Antibody mutations against a HicA family toxin

The target is a HicA family addiction module toxin from Cyanophyceae: MPKLPRISGSEAVKALGRMGFYLDRQTGSHAVLKKPLVNESEEPCGEVVCVVPLHRELKTGTLAGVLKQAQVNPEEFISNL

The starting antibody Fv is: VH: EVQLVQSGAEVKKPGASVKVSCKASGYTFTRYDIHWVRQAPGQGLEWIGGIVPKSGNTFYRRKFQGRVTMTADTSTSTVYMELSSLRSEDTAVYYCARGGRRRKWRFAYWGQGTLVTVSS VL: DVQVTQSPSSLSASVGDRVTITCRSSQSLLGSNGKSSLSWYLHKPGKAPQLLIYEASTRASGVPDRFSGSGSGTDFTLTISSLQPEDFATYYCQQDYLLTTTFGQGTKVEIK

Here is the predicted structure of the unmutated complex.
């Protein structure tokens, strides 16, 4: 895991949005994001779900947990910030 | 110098589609998102959606979901917005705009606007 | 969706007047750097909108000092300290906190 920045929940949501996630719903203090998955034949084969706390600043451990839940390469995530 | 140059005015009938182009120059095309904003006569600014040119990923306002398609052609540094099933209330000036840094959607650079008129 | 609402909808003023426009967000726009995801634009008929202020209080390049922005979280203000002839226009606030962005309904500043 590379060194993760201290960013807000909204900044994390925007970066995940650039990576193909969409906002499924907001529950006040959290954003639920989803990304459709496709198989090798480009057919839908499920989705990835992650939950982003909408805090002013995410602890790096919280962000790491979000990226693990999202199944996102952390270096790729950083390049989308 | 950053420039966004849009295609010319369009006149369409209800039920048709329109495709507006936005050609970018003066910066690294794949580093910034492109957004579309419209203004109907007598109305305020309305955000439609945007596209990440590098990946082709799009994000649309719910109201337009299902009627709008945005694409990017990195070889020509051009973004396209297509709006289908046109109605008279879609009559507006359509602007493309470039955001700031990739994570900020503030619009410092705008195209000149494209008037789309939908008349029955 | 995050809503932003401007006040007033219109106002009449004279050259030299101090003008204040407010924008209220339905939820906090405050980010990790202590800055809020709120921008202000000037728009004249027949022209593209012009970015004036971003991150609530930072002037965009080339924008005169008479334009200032203030506020944080949910309540924001655009101030024009001494109105000039070129400032008669419609002003919009804009939020970009989540995966959508929204504009306020606009405030028309007219010559008295």
């Amino acid at each position: 895991m590379p060194k993760l920045p201290r960013i807000s929940g909204s900044e994390a949501v925007k970066a995940l949005g650039r990576m193909g996630f969409y906002l499924d719903r907001q529950t006040g203090s959290h954003a639920v994001l989803k990304k459709p998955l496709v198989n090798e034949s480009e057919e839908p084969c499920g989705e990835v779900v992650c939950v982003v706390p909408l805090h002013r600043e995410l602890k790096t451990g919280t962000l790491a947990g979000v990226l693990k839940q999202a199944q996102v390469n952390p270096e790729e995530f950083i390049s989308n910030l | 110098e950053v420039q966004l140059v849009q295609s010319g005015a369009e006149v369409k009938k209800p039920g048709a589609s329109v495709k507006v182009s936005c050609k970018a120059s003066g910066y690294t095309f794949t580093r910034y998102d492109i957004h579309w904003v419209r203004q109907a006569p007598g109305q305020g600014l309305e955000w439609i959606g945007g596209i990440v040119p590098k990946s082709g990923n799009t994000f649309y306002r719910r109201k337009f979901q299902g009627r709008v398609t945005m694409t990017a052609d990195t070889s020509t540094s051009t973004v396209y917005m297509e709006l289908s099933s046109l109605r008279s209330e879609d009559t507006a000036v359509y602007y493309c705009a470039r955001g700031g840094r990739r994570r900020k959607w503030r619009f410092a650079y705008w195209g000149q606007g494209t008037l789309v008129t939908v008349s029955s | 969706d995050v809503q932003v609402t401007q006040s007033p909808s219109s106002l009449s003023a004279s050259v030299g007047d101090r003008v204040t426009i407010t924008c209220r967000s339905s939820q906090s726009l405050l980010g990790s750097n202590g800055k809020s995801s709120l921008s202000w634009y000037l728009h004249k008929p027949g022209k593209a909108p012009q970015l004036l202020i971003y991150e609530a209080s930072t002037r965009a390049s080339g924008v005169p000092d008479r334009f200032s922005g203030s506020g944080s979280g949910t309540d924001f203000t655009l101030t024009i300290s001494s109105l000039q002839p070129e400032d008669f226009a419609t002003y919009y606030c804009q939020q970009d906190y989540l995966l959508t962005t929204t504009f306020g309904q606009g405030t028309k500043v007219e010559i008295k």

The site centres on a target helix bearing Ser10, Glu11, Val13, Lys14, Gly17 and Arg18, flanked by a strand and loops. Antibody residues carry HC or LC for heavy or light chain, numbered sequentially along each; unprefixed residues are the target's. Every structure is computed, and every binding verdict comes from prediction rather than measurement. Each mutant is built on the baseline, the best design so far.

Q: Does HC Asp33→Tyr/HC Arg103→Tyr/LC Leu98→Gln weaken binding?

A: Yes, predicted binding falls sharply. In the baseline, HC Asp33 forms a salt bridge with Arg18, HC Arg103 lies against Glu11 and Leu81, and LC Leu98 covers Ser10 and Val13. The mutant cannot be placed reliably, and we cannot single out a cause.

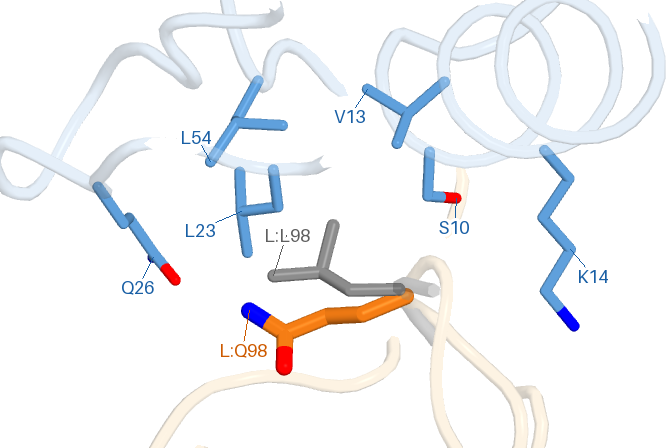
LC Leu98→Gln is overlaid on the earlier pose near Ser10 and Val13, with the old side chain gray, the new orange and target residues blue. Dashes in these pictures mark polar contacts in a single prediction; the description keeps to bonds found in a majority of the models.

Q: Does the HC Lys104→Arg mutant outperform the baseline?

A: No, they are predicted to perform alike. Lysine grazes Glu11, while arginine brushes Lys14, Gly17 and Arg18. The charge is conserved, and neither makes a firm contact.

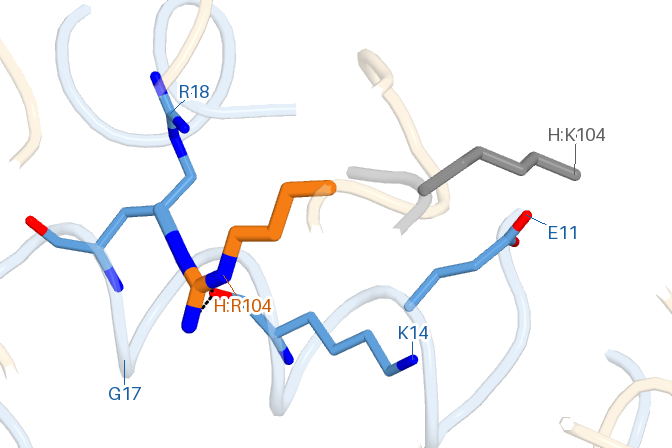
HC Lys104→Arg is shown with Glu11, Lys14, Gly17 and Arg18.

Q: What is your verdict on HC Val52→Ile: tighter, looser or the same?

A: The same, by prediction. Both side chains rest on Arg18, so the extra carbon seems to add little, although LC Leu98 now reaches Leu54.

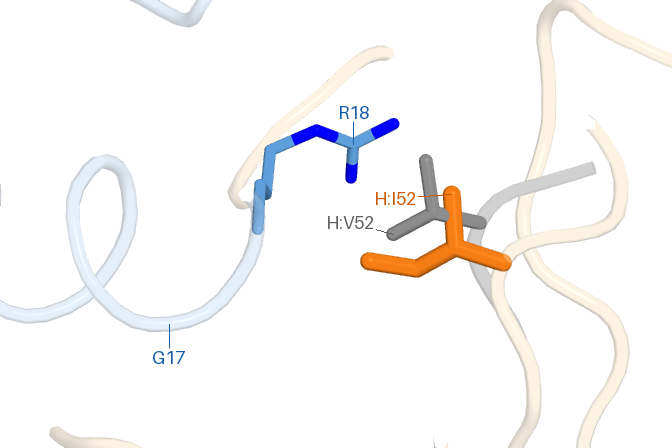
HC Val52→Ile appears beside Gly17 and Arg18.

Q: Is HC Ser55→Arg/LC Leu98→Val better than the baseline, worse or the same?

A: Far worse in the model, with no trustworthy bound arrangement. HC Ser55 sits at the edge of Arg18, where another arginine might be repelled, and valine may be too short to cover Ser10 and Val13 as leucine does. Either could be responsible.

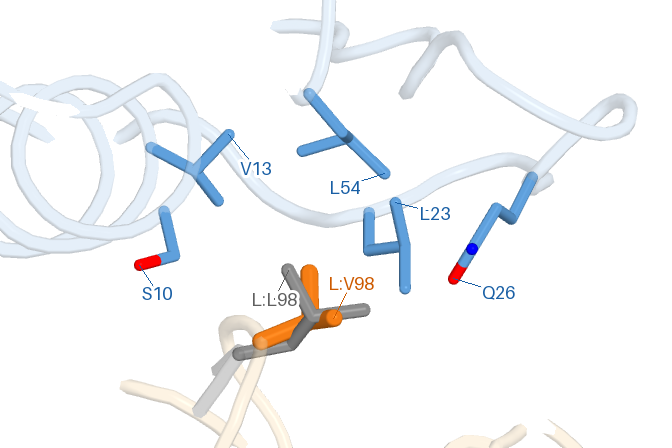
LC Leu98→Val is shown with Ser10, Val13 and Leu23.

Q: Does HC Asn57→Arg weaken binding?

A: No, predicted binding looks unaffected. Asparagine hydrogen-bonds to the Arg18 backbone; the longer arginine bonds to the backbones of Gly17 and Phe21 and leans on Gly20. HC Val52 leaves Arg18 and LC Leu99 leaves Leu23, perhaps cancelling any benefit.

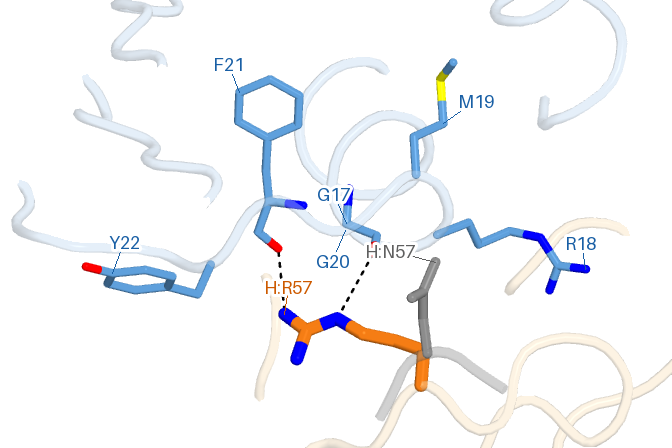
HC Asn57→Arg appears beside the stretch from Gly17 to Tyr22.

Q: Does the HC Gly99→Ile mutant outperform the baseline?

A: Yes, it is predicted to, and it becomes the baseline. Neither residue holds a steady target contact, so the effect is probably indirect, perhaps a stiffening of CDR-H3 as flexible glycine goes. Elsewhere, LC Leu98 gains a backbone hydrogen bond to Lys14 and contact with Leu54, while LC Leu99 loses Leu23.

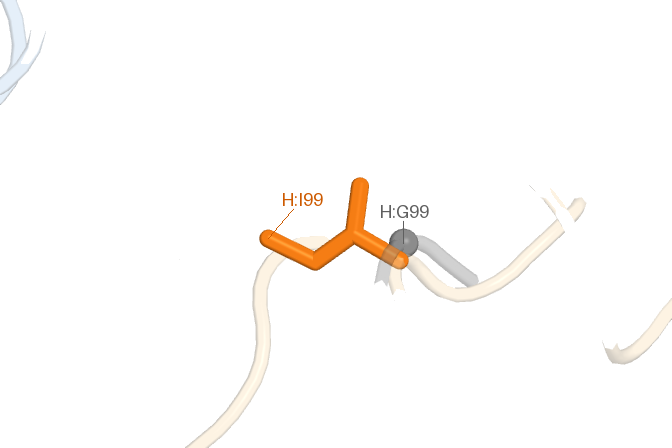
HC Gly99→Ile is shown with no target residue near enough to draw.

Q: Your verdict on HC Arg102→Gln/HC Arg103→Tyr/LC Gln27→Leu: tighter, looser or the same?

A: Looser, as modelled. HC Gln102 removes a positive charge near Arg18 but loses the hydrogen bond to the Ser79 backbone. HC Tyr103 trades a salt bridge with Glu11 for a hydrogen bond, and nonpolar LC Leu27 cannot bond to Gln26. These polar losses plausibly outweigh the relieved repulsion.

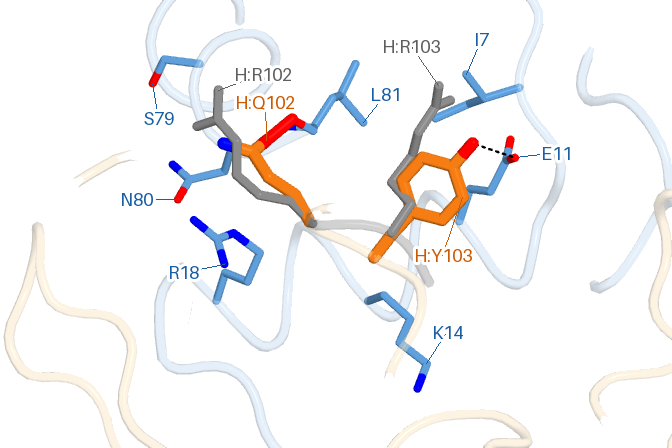
HC Arg102→Gln/HC Arg103→Tyr is shown with Glu11, Arg18, Ser79 and Leu81.

Q: Can you tell me whether HC Ser55→Glu/HC Phe59→Leu/LC Leu30→Ile is better, worse or the same?

A: The same, by prediction. HC Glu55 loses serine's faint touch on Arg18, HC Leu59 meets Tyr22 instead of Gly17 and Arg18, and LC Ile30 stays against Arg56. The hydrophobic swaps appear to supply comparable packing.

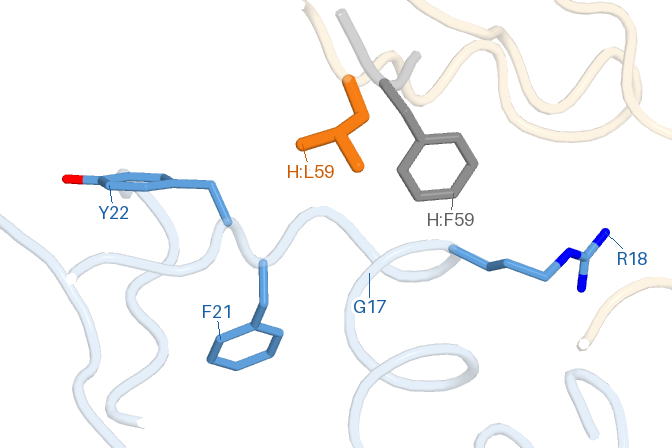
HC Phe59→Leu appears with Gly17, Arg18, Phe21 and Tyr22.

Q: Does HC Ser55→Asn/HC Lys104→Arg weaken binding?

A: No, it strengthens predicted binding, and both mutations are kept. HC Asn55 reaches a hydrogen bond with the backbone of Arg18, a residue serine only skims. HC Arg104 forms a salt bridge with Glu11 as HC Arg103 gives up its own. Since HC Lys104→Arg alone is neutral on the earlier baseline, asparagine is the likelier contributor, though the pair may cooperate.

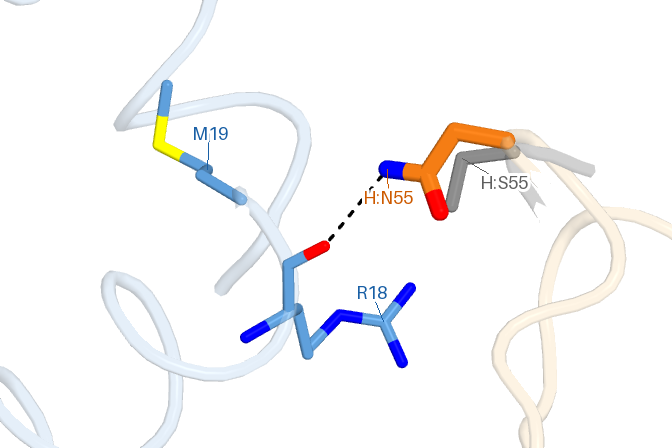
HC Ser55→Asn is shown beside Arg18 and Met19.

Q: Does the HC Arg103→Met/LC Leu98→Asn mutant outperform the baseline?

A: No, it is predicted to underperform badly, and no dependable complex emerges. Methionine's side chain cannot reproduce arginine's hydrogen bond to the Ser79 backbone. Polar asparagine probably also suits the greasy patch of Val13, Leu23 and Leu54 less well than leucine.

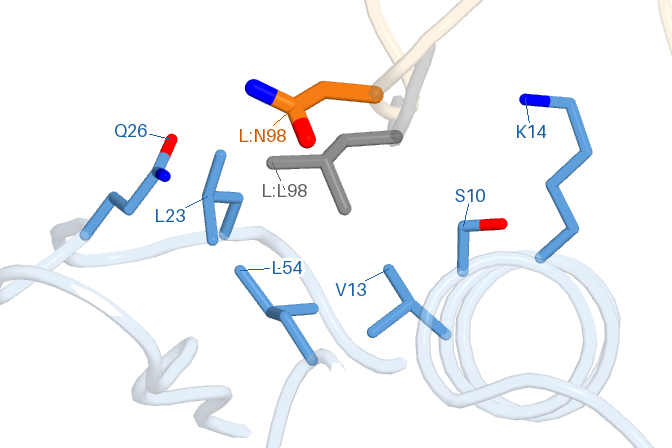
LC Leu98→Asn is overlaid on the earlier pose near Val13, Leu23 and Leu54.

Q: How do you judge HC Arg104→Gly/LC Leu30→Val/LC Gly31→Ile: tighter, looser or the same?

A: Tighter in the model, and all three join the baseline. LC Ile31 settles against Ser8 and Glu11, whereas glycine merely grazes Arg56, and LC Val30 keeps its position's Arg56 contact. HC Gly104 surrenders the Glu11 salt bridge. The new packing may more than repay that loss, but no mutation is tested alone.

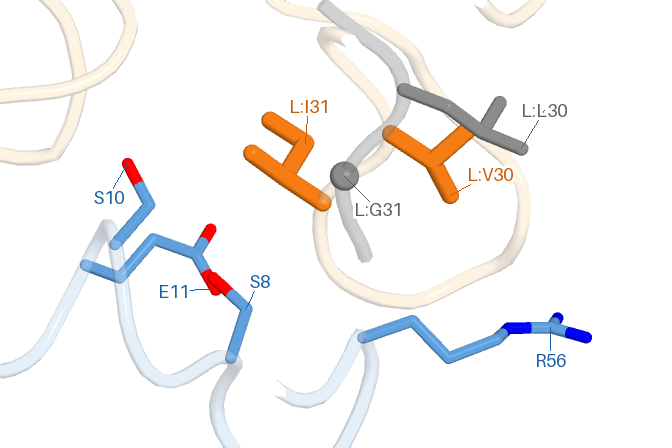
LC Leu30→Val/LC Gly31→Ile appears with Ser8, Ser10, Glu11 and Arg56.

Q: Is HC Asn55→Thr/HC Trp105→Leu/LC Gly34→Asp better than the baseline, worse or the same?

A: Far worse, by prediction. HC Thr55 preserves the bond to the Arg18 backbone, but HC Leu105 loses the contact that tryptophan's broad ring makes with Lys14. LC Asp34, like glycine, has no steady partner, yet nearby LC Ser32 lets go of Ile7 and its bond to Glu11. Lost packing and a disturbed CDR-L1 are both plausible causes.

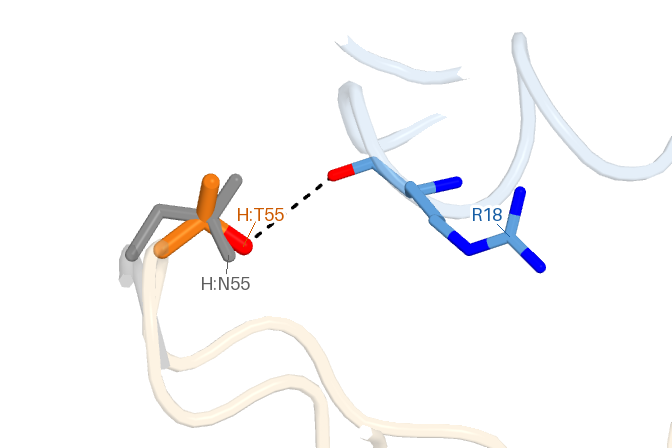
HC Asn55→Thr is shown beside Arg18.

Q: Does HC Phe59→Tyr/HC Ile99→Thr/LC Ser32→Phe weaken binding?

A: No, computed binding looks unaffected. HC Tyr59 adds a hydrogen bond to the Arg18 backbone, while HC Thr99 loses a marginal touch on that residue. LC Phe32 exchanges hydrogen bonds with Glu11 and Arg56 for packing against Arg6 and Glu57. Gains and losses may balance.

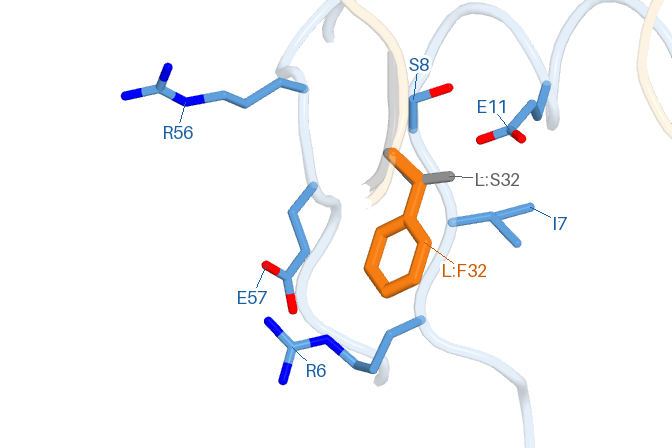
LC Ser32→Phe appears with Arg6, Ile7, Glu11, Arg56 and Glu57.

Q: Does the HC Asp33→Ala/LC Ile31→Arg mutant outperform the baseline?

A: No, its predicted binding is far poorer, and its placement is uncertain. Alanine cannot form the salt bridge with Arg18, and a long, charged arginine may not fit where isoleucine meets Ser8 and Glu11. We cannot separate the two effects.

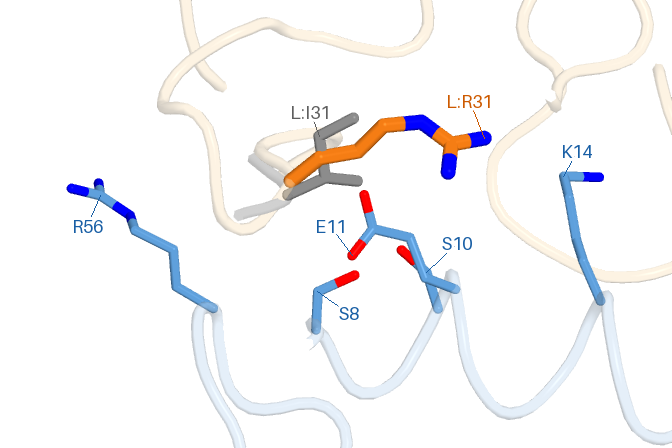
LC Ile31→Arg is shown with Ser8, Glu11, Lys14 and Arg56.

Q: Your verdict on HC Asn57→Ser/LC Asp96→Pro/LC Tyr97→Gly: tighter, looser or the same?

A: Much looser, as modelled. HC Ser57 still bonds to the Arg18 backbone. LC Pro96, however, loses its position's backbone hydrogen bond to Lys14, LC Gly97 loses Ser10, and HC Trp105 slips off Lys14. Rigid proline beside flexible glycine may reshape CDR-L3.

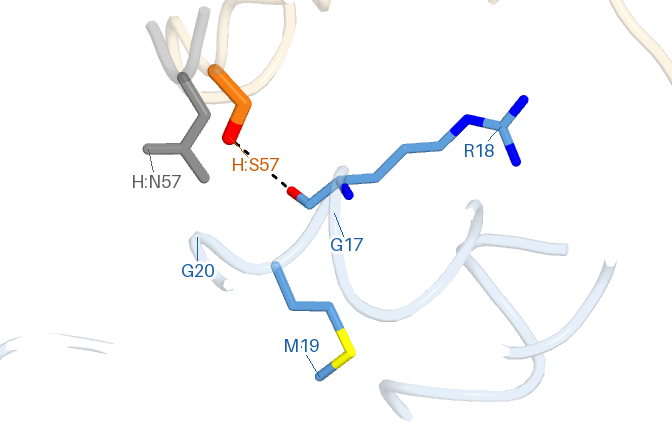
HC Asn57→Ser appears beside Gly17, Arg18, Met19 and Gly20.

Q: Can you tell me whether HC Phe59→Glu/LC Tyr97→Asp is better, worse or the same?

A: Far worse, by prediction. HC Glu59 gives up the ring's packing against Gly17 and Arg18 and scarcely reaches Phe21. LC Asp97 hydrogen-bonds to Ser10 but loses the packing there and the backbone bond to Lys14. Acids seem poor substitutes for these rings, even near positive target residues.

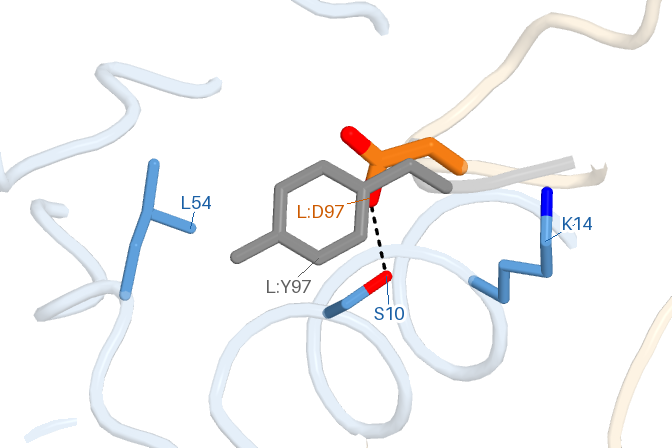
LC Tyr97→Asp is shown with Ser10, Lys14 and Leu54.

The best design overall carries HC Ser55→Asn/HC Gly99→Ile/HC Lys104→Gly/LC Leu30→Val/LC Gly31→Ile. Its interface is modelled with confidence, and it is predicted to bind far better than the start.

Its sequence is: VH: EVQLVQSGAEVKKPGASVKVSCKASGYTFTRYDIHWVRQAPGQGLEWIGGIVPKNGNTFYRRKFQGRVTMTADTSTSTVYMELSSLRSEDTAVYYCARIGRRRGWRFAYWGQGTLVTVSS VL: DVQVTQSPSSLSASVGDRVTITCRSSQSLVISNGKSSLSWYLHKPGKAPQLLIYEASTRASGVPDRFSGSGSGTDFTLTISSLQPEDFATYYCQQDYLLTTTFGQGTKVEIK

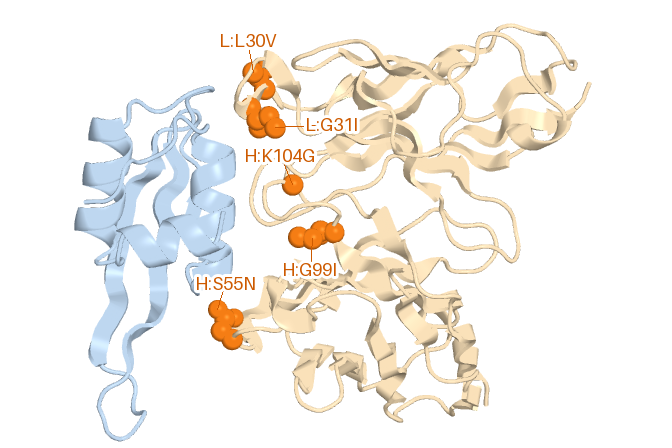
The final complex shows the target in pale blue and the binder in pale orange, with side chains that differ from the start as orange spheres.

For this target, the predictions favor a binder that grips the helix with both chains. Around Arg18, that means an acid at HC 33, hydrogen-bonding side chains at HC 55 and 57, and hydrophobic or aromatic packing at HC 52 and 59, with HC Arg102 also reaching the Ser79 backbone. Around Ser10, Val13 and Lys14, they favor rings at HC 105 and LC 97, aspartate at LC 96, and leucines at LC 98 and 99. Branched hydrophobic residues suit LC 30 and 31. Isoleucine at HC 99 gives the only gain traced to a single mutation, despite hardly meeting the target, while HC 104 needs no charge.

The predictions argue against replacing HC Asp33 or LC Leu98, since every mutant that does so lacks a reliable complex. They also disfavor shrinking HC Trp105, putting proline and glycine at LC 96 and 97, and exchanging interface rings for acids. Each of these warnings comes from combined mutations, so each position's share remains an inference.